The target is a DUF6275 family protein from Lactobacillales, possibly a single domain of it: MDNNKFIEKCKDILEEKGVQRETIFVVWSCKTLQNNKAILSHSAKGAPLYELTHNGDKGEIYVDTYVKESNECIKA

The starting nanobody, numbered sequentially along the chain: QVQLQESGGGLVQAGGSLRLSCAASGSVTDDASVTWYRQAPGKQREWVATMRPGDTTRYASSVEGRFTLSRDNAKNTVYLQMNSLKPEDTAVYYCNLYDKDEQYWGQGTQVTVSS

Structure prediction before any mutation:
């Protein structure tokens, strides 16, 4: 899938989950042949990372949700 | 501050129609987007449709062709026209408004579709 089209589809998917589209940003994306992968998040406090993987051969999109496990403050 | 009030829910037989209203009080910009969600008892909230200024309105596949969003800017109101209703459409319907980096929710309106 074209990368821009894939990112728009990712935003559609997140919006359907209740995320406001205007707050969504792309952390990272990649296209290899007919396959795509992206990591997206949004500006809400505590927002997860969403990893979306497109299998172009099967026409399927997988959504993995990653939430923060821990947070530490280290002086620099 | 914006407040939303949904109305127009009720009891209707399968195949019937209802029109839901989402009325906004307060200052709402022309850039506001509106989303309808629904939640049946014991189920997770389900996305129904989103209207964003400048974009084609999007619908869930389960309601596409049966439901239509429209906006009356003079009344600060968005309508969800629901046709060919099915028992599966039974839920509390919630209006969500996104404007000026703020999200607003109504309290919901009950739609019950009997067979």
């Amino acid at each position: 899938m074209d990368n821009n089209k894939f990112i728009e589809k990712c935003k559609d998917i997140l919006e359907e989950k209740g995320v406001q589209r205007e707050t969504i940003f792309v952390v990272w994306s990649c296209k290899t042949l007919q396959n795509n992968k992206a990591i997206l998040s949004h500006s809400a406090k505590g927002a997860p990372l969403y990893e979306l993987t497109h299998n172009g051969d099967k026409g399927e999109i997988y959504v993995d949700t990653y939430v923060k496990e821990s947070n530490e403050c280290i002086k620099a | 501050q914006v407040q939303l009030q949904e109305s127009g829910g009720g009891l209707v037989q399968a195949g019937g129609s209802l029109r839901l209203s989402c009325a906004a009080s307060g200052s709402v910009t022309d850039d506001a987007s509106v989303t309808w969600y629904r939640q049946a008892p014991g189920k997770q909230r389900e996305w129904v449709a989103t209207m964003r200024p400048g974009d084609t309105t999007r619908y869930a596949s389960s309601v596409e062709g049966r439901f239509t969003l429209s906006r009356d800017n003079a009344k600060n109101t968005v309508y969800l026209q629901m046709n060919s209703l099915k028992p599966e459409d039974t839920a509390v319907y919630y209006c969500n408004l996104y404007d000026k980096d703020e999200q607003y929710w109504g309290q919901g309106t009950q739609v019950t579709v009997s067979s």

All structures and binding effects here were inferred by computation, and none was measured.

## Candidate 1: S33T+T50N

In the starting nanobody, Ser33 in CDR1 only grazed target Glu22, while Thr50 in CDR2 rested against target Glu15. With S33T+T50N in place, the target was predicted to be engaged far better, and this candidate became the parent.

Thr33 now hydrogen-bonded to Glu22 and Asn50 to Glu15. Binder Trp47 and Arg58 gained packing against target Glu15 and Glu16, respectively. Meanwhile the binder lost Tyr37's contact with target Gly18, Arg52's salt bridge to Glu15 and Asn96's hydrogen bond to target Gln20. Well-placed neutral donors apparently suited the two carboxylates enough to outweigh those losses, though neither substitution could be credited alone.

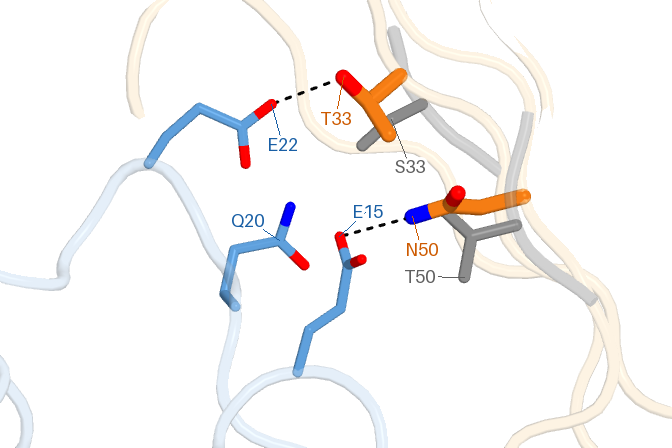
S33T+T50N beside target Glu15, Gln20 and Glu22, with old side chains in gray, new ones in orange and target residues in blue. Each close-up shows one of several predicted models, with close polar atoms joined by dashes; a bond that most other predictions lack is treated as absent in the text.

## Candidate 2: R52Y+Q103F

The parent's Arg52 lay against target Arg21 despite their like charges, and Gln103 in CDR3 brushed target Gln20. Under R52Y+Q103F, the modelled interaction was strongly disfavoured relative to the parent.

No reliable pose emerged, so there were no new contacts to inspect. Any relief of charge repulsion may have been outweighed by the difficulty of fitting two aromatic rings against a polar surface.

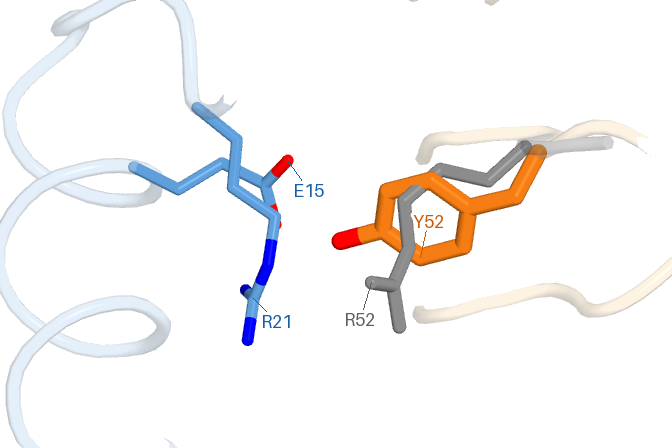
R52Y laid onto the parent's pose, with target Glu15 and Arg21.

## Candidate 3: T33K+R58K+Y98P

Binder Thr33 hydrogen-bonded to target Glu22, Arg58 formed salt bridges with target Asp12, Glu15 and Glu16, and Tyr98 covered target Gln20, Glu22 and Thr23. The takeaway for T33K+R58K+Y98P was that predicted binding deteriorated sharply.

The candidate could not be placed with confidence. Lysine kept the charge at position 58 but lacked the broad guanidinium group that lets arginine span carboxylates. Proline also removed an aromatic surface and may have distorted CDR3.

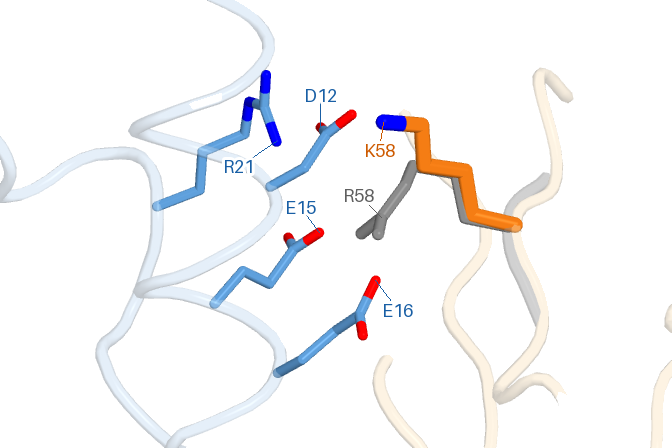
R58K superimposed on the parent's pose, with target Asp12, Glu15, Glu16 and Arg21.

## Candidate 4: N50T+K100G

The parent's Asn50 donated a hydrogen bond to target Glu15, whereas its Lys100 had no lasting contact with the target. For N50T+K100G, binding was expected to deteriorate greatly.

Thr50 hardly reached Glu15, and binder Trp47, Arg58 and Tyr98 lost their packing on target Glu15, Glu16 and Thr23, respectively. New salt bridges from binder Arg52 to Glu15 and Glu22 did not compensate, nor did a hydrogen bond from Gln103 to target Gln20. Losing Asn50 seemed the likelier cause, although glycine could also have loosened CDR3.

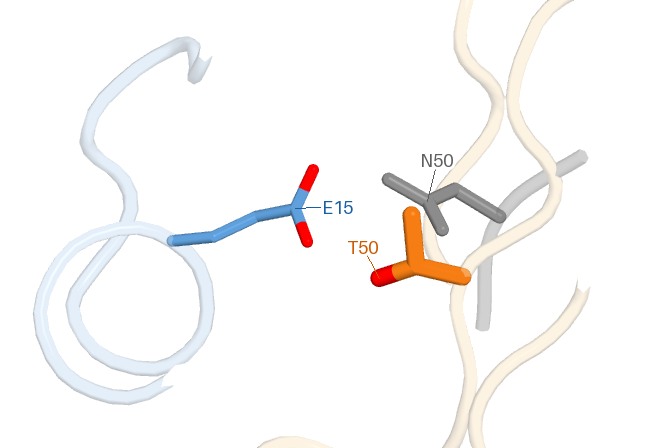
N50T next to target Glu15.

## Candidate 5: T33G+N96F

Binder Thr33 held a hydrogen bond to target Glu22, and Asn96 made only glancing contact with target Gln20. The computed affinity of T33G+N96F showed a steep decline from the parent.

There was no dependable model of the complex. Glycine removed the hydroxyl that had served Glu22, and phenylalanine may have been too bulky beside Gln20.

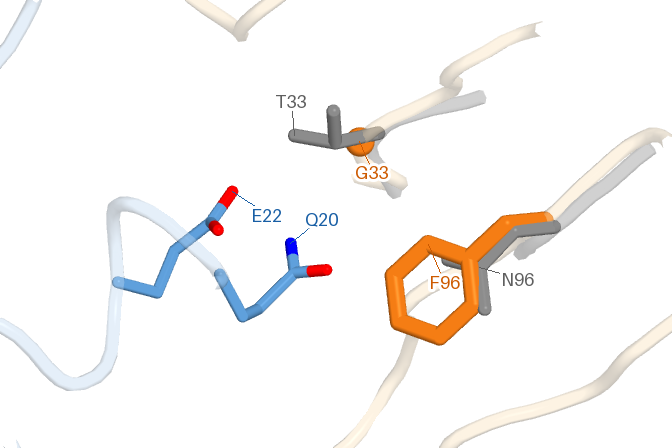
T33G+N96F laid onto the parent's pose, with target Gln20 and Glu22.

## Candidate 6: R52W+R58N

Of these two CDR2 arginines, Arg52 leaned on target Arg21 and Arg58 paired with target Asp12, Glu15 and Glu16. With R52W+R58N in place, predicted engagement was far worse than with the parent.

The binding geometry was left uncertain. Short, neutral asparagine could not reproduce the salt bridges, and giving up two positive charges probably weakened attraction to this acidic site.

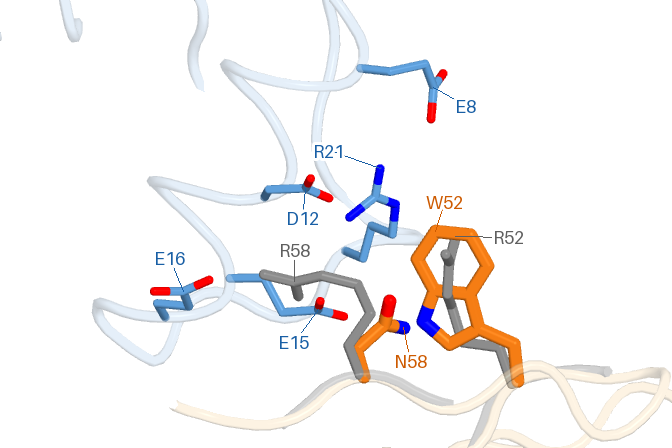
R52W+R58N overlaid on the parent's pose, with target Glu8, Asp12, Glu15, Glu16 and Arg21.

## Candidate 7: Y98F+D101G+Q103N

In the parent's CDR3, Tyr98 lay across target Gln20, Glu22 and Thr23, Asp101 had no steady partner on the target, and Gln103 just skimmed Gln20. Under Y98F+D101G+Q103N, the interaction was predicted to be favoured. This became the new parent, with S33T+T50N carried along.

Phe98 covered the same residues as tyrosine, so that packing did not need the hydroxyl. Asn103 hydrogen-bonded to Gln20, binder Asn96 regained its own bond to Gln20, and framework Tyr37 again met target Gly18. The shorter amide may have fitted Gln20 better, and removing Asp101 may have eased repulsion from the acidic target, but the contributions could not be separated.

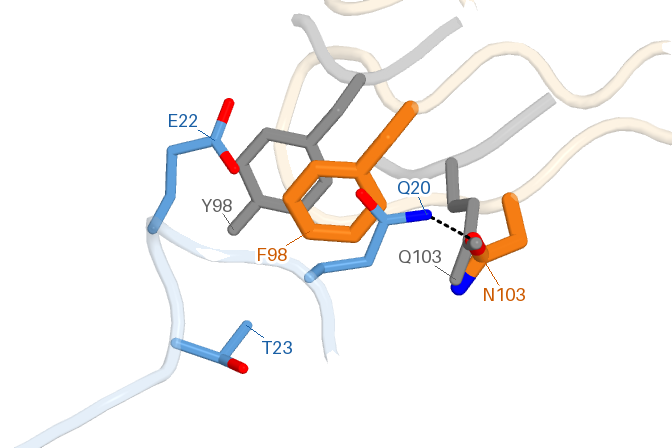
Y98F+Q103N with target Gln20, Glu22 and Thr23.

## Candidate 8: N50T+F98Y

These reversions replaced binder Asn50, which bonded to target Glu15, and Phe98, which sat on target Gln20, Glu22 and Thr23. The upshot for N50T+F98Y was a large drop in computed binding from the new parent.

No trustworthy pose was found. Since tyrosine had made the same contacts as phenylalanine in earlier designs, suspicion fell mainly on the loss of Asn50, as in candidate 4.

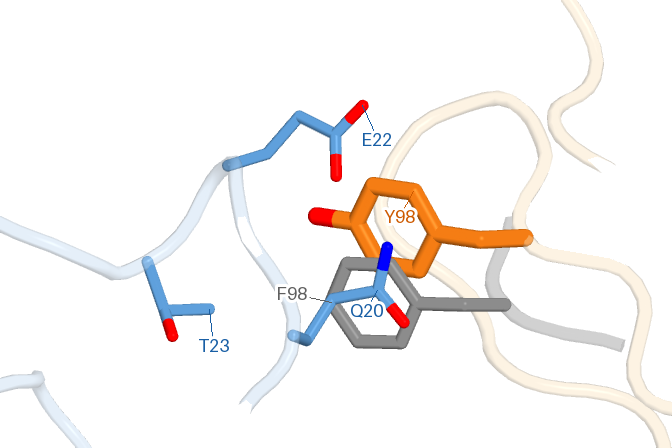
F98Y against target Gln20, Glu22 and Thr23.

## Candidate 9: T33D+R58G+N103V

Binder Thr33 and Asn103 hydrogen-bonded to target Glu22 and Gln20, respectively, while Arg58 gripped the target's acidic helix at Asp12, Glu15 and Glu16. For T33D+R58G+N103V, binding was predicted to weaken severely.

Without a credible pose, the explanation rested on chemistry. Aspartate would have put a negative charge beside Glu22, glycine offered nothing to the helix, and valine's side chain could not hydrogen-bond.

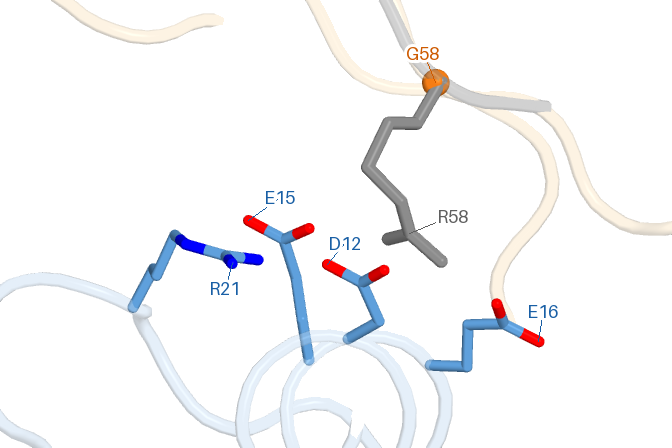
R58G laid onto the parent's pose, with target Asp12, Glu15, Glu16 and Arg21.

## Candidate 10: N50R+R58D

The parent's Asn50 and Arg58 shared target Glu15, with Arg58 also reaching target Asp12 and Glu16. Predicted affinity for N50R+R58D fell far below the parent's.

The complex had no well-defined arrangement. Aspartate at position 58 would have faced a cluster of like charges, and an arginine at position 50 apparently could not make up for it.

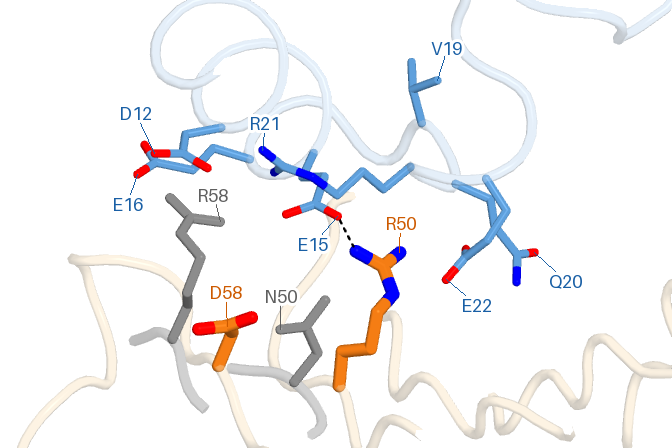
N50R+R58D with target residues including Asp12, Glu15, Glu16 and Arg21.

## Candidate 11: R58Y+N96D+N103H

Binder Arg58 bridged the target's acidic helix, and Asn96 and Asn103 both hydrogen-bonded to target Gln20. With R58Y+N96D+N103H in place, the target was engaged much less well than by the parent in the prediction.

No convincing placement resulted. Tyrosine could not supply arginine's charge, and replacing both amides probably disturbed the bonding around Gln20.

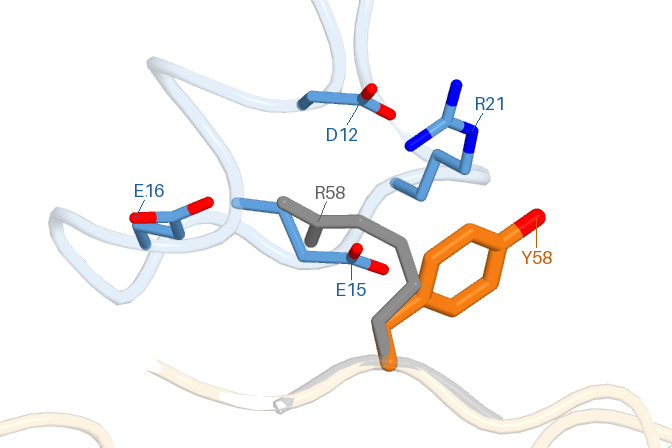
R58Y superimposed on the parent's pose, with target Asp12, Glu15, Glu16 and Arg21.

## Candidate 12: N50T+T57L

Within CDR2, Asn50 bonded to target Glu15, while Thr57 made no persistent target contact. Under N50T+T57L, the computed interaction was heavily disfavoured.

The pose was too uncertain to read. Threonine had now replaced Asn50 alongside three different substitutions, each time with a large predicted loss. That pointed to the amide's reach toward Glu15, though an indirect effect of Leu57 remained possible.

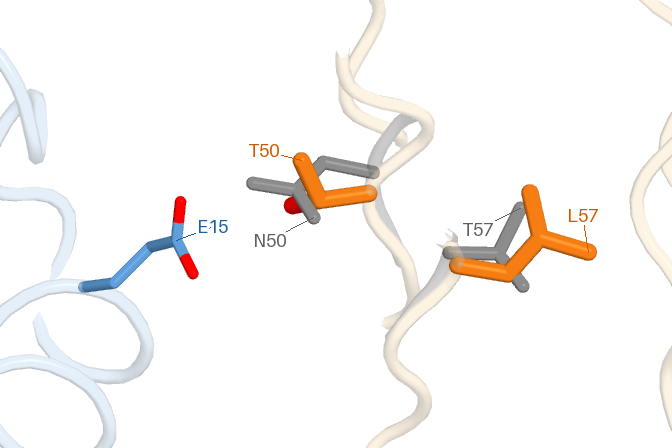
N50T+T57L with target Glu15.

## Candidate 13: F98T+N103S

The ring of binder Phe98 spread over target Gln20, Glu22 and Thr23, and Asn103 bonded to Gln20. The takeaway for F98T+N103S was much poorer predicted binding.

Modelling did not settle on a pose. Both replacements were smaller, so threonine probably left much of the patch uncovered, and serine may have fallen short of Gln20.

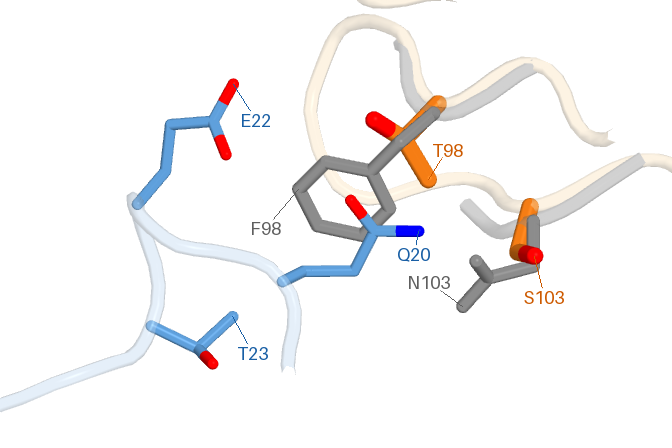
F98T+N103S laid onto the parent's pose, with target Gln20, Glu22 and Thr23.

## Candidate 14: N96D+F98E

Binder Asn96 hydrogen-bonded to target Gln20, and Phe98 rested on that residue and on target Glu22 and Thr23. For N96D+F98E, binding was expected to be far weaker than the parent's.

No reliable complex was obtained. Besides removing the ring, the substitutions brought two carboxylates toward an already acidic surface, where repulsion from Glu22 was likely.

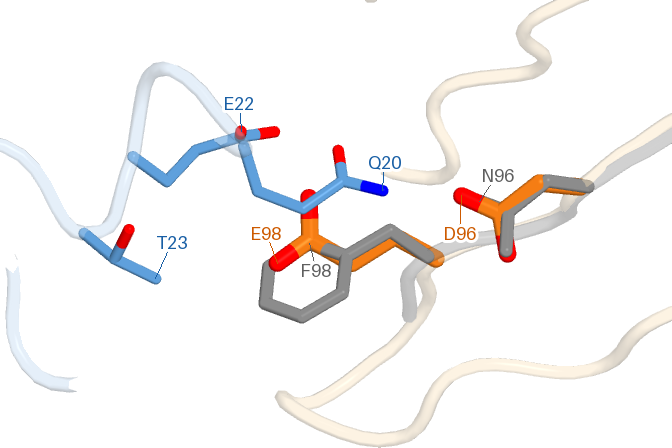
N96D+F98E overlaid on the parent's pose, with target Gln20, Glu22 and Thr23.

## Candidate 15: T33S+F98Y+N103Q

Three binder positions reverted to their starting residues. Thr33 had bonded to target Glu22, Phe98 had covered target Gln20, Glu22 and Thr23, and Asn103 had bonded to Gln20. The modelled affinity of T33S+F98Y+N103Q marked a major decline from the parent.

Conservative as these substitutions were, they left no secure pose. Keeping Asn50 was thus not enough, and the hydrogen bonds at positions 33 and 103 probably depended on exact side-chain shape and length.

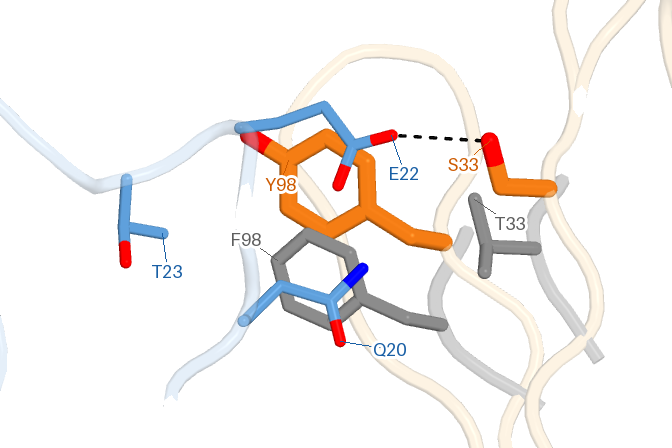
T33S+F98Y beside target Gln20, Glu22 and Thr23.

## Candidate 16: R58Y+N96L

The parent's Arg58 paired with target Asp12, Glu15 and Glu16, and its Asn96 bonded to target Gln20. With R58Y+N96L in place, computed engagement was far poorer than the parent's.

New contacts could not be assigned with confidence. Leucine is close to asparagine in size but has no polar side-chain group, so the candidate presumably lost that bond along with the salt bridges.

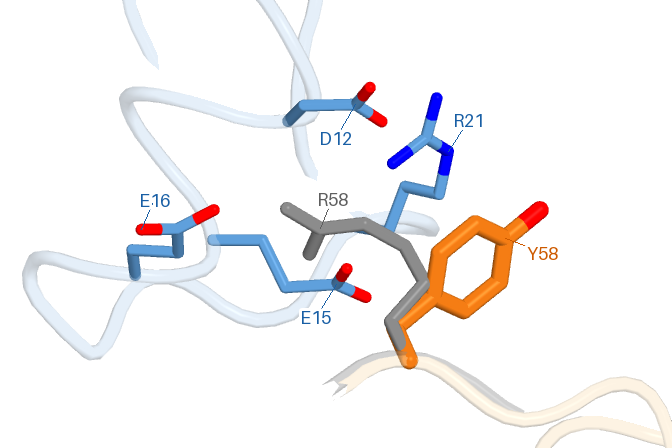
R58Y laid onto the parent's pose, facing target Asp12, Glu15, Glu16 and Arg21.

## Candidate 17: N50Y+R58Y+F98K

Binder Asn50 and Arg58 held the target's acidic helix, while Phe98 lay on target Gln20, Glu22 and Thr23. Under N50Y+R58Y+F98K, the interaction was predicted to be strongly disfavoured.

The candidate had no clear docking position. Two tyrosines may have crowded the helix without complementing its charge, and any attraction between Lys98 and target Glu22 was apparently insufficient.

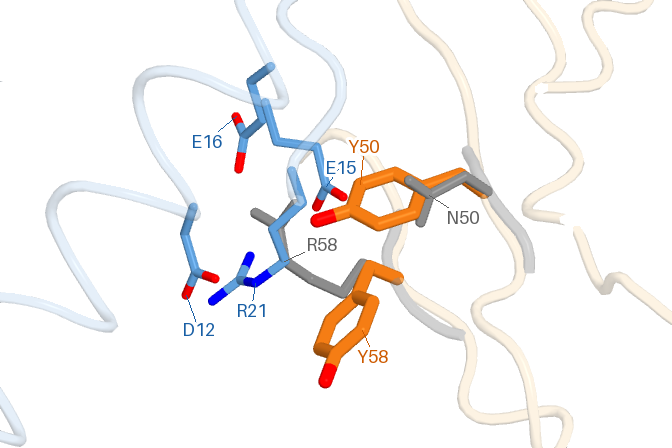
N50Y+R58Y superimposed on the parent's pose, with target Asp12, Glu15, Glu16 and Arg21.

## Candidate 18: N50R+F98L

In the parent, Asn50 hydrogen-bonded to target Glu15 and Phe98 covered target Gln20, Glu22 and Thr23. The upshot for N50R+F98L was that predicted binding deteriorated.

The nanobody adopted a different pose. Arg50 pressed against target Asp12 and formed salt bridges with Asp12, Glu15 and Glu16 near the like-charged target Arg21, much as binder Arg58 had in the parent. Leu98 met target Glu8 instead of the former patch. The acidic cluster may have drawn in the new arginine at the expense of the original fit.

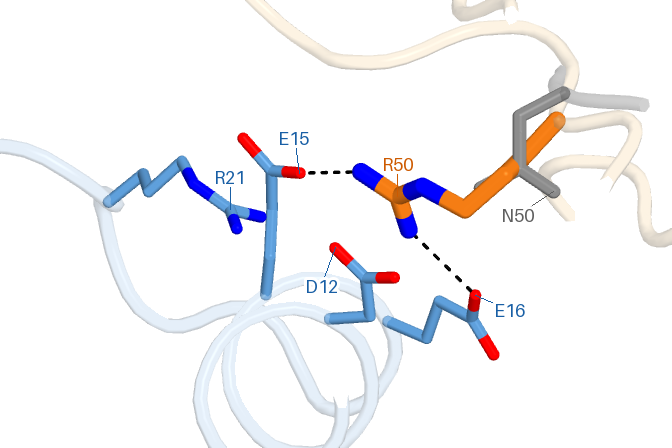
N50R with the parent laid onto the new pose, showing target Asp12, Glu15, Glu16 and Arg21.

## The resulting design and what the predictions favour

The best design was candidate 7, carrying S33T+T50N+Y98F+D101G+Q103N. It was predicted to bind far better than the starting nanobody, with moderate confidence in the modelled interface.

Its sequence: QVQLQESGGGLVQAGGSLRLSCAASGSVTDDATVTWYRQAPGKQREWVANMRPGDTTRYASSVEGRFTLSRDNAKNTVYLQMNSLKPEDTAVYYCNLFDKGENYWGQGTQVTVSS

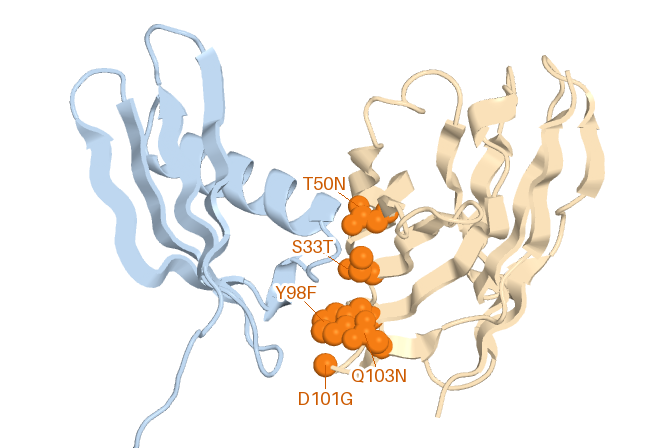
The whole final complex, with the target in pale blue, the binder in pale orange and side chains that differ from the start as orange spheres.

Against the target's acidic helix, the predictions favoured an arginine at binder position 58 to span Asp12, Glu15 and Glu16, supported by Asn50 as a neutral donor to Glu15 and by packing from Trp47. On the neighbouring stretch, they favoured Thr33 for target Glu22, the short amides Asn96 and Asn103 for target Gln20, and Phe98 across target Gln20, Glu22 and Thr23. Binder Tyr37 on target Gly18 and binder Arg52 on target Arg21 completed the interface.

The predictions argued against replacing binder Arg58, even with lysine, returning position 50 to threonine, or dropping the ring at 98. They also disfavoured acidic side chains at 33, 58, 96 or 98 and aromatic ones at 50, 52, 96 or 103. Because substitutions always came in groups, each preference is an inference, with the most consistent support for keeping Arg58 and Asn50.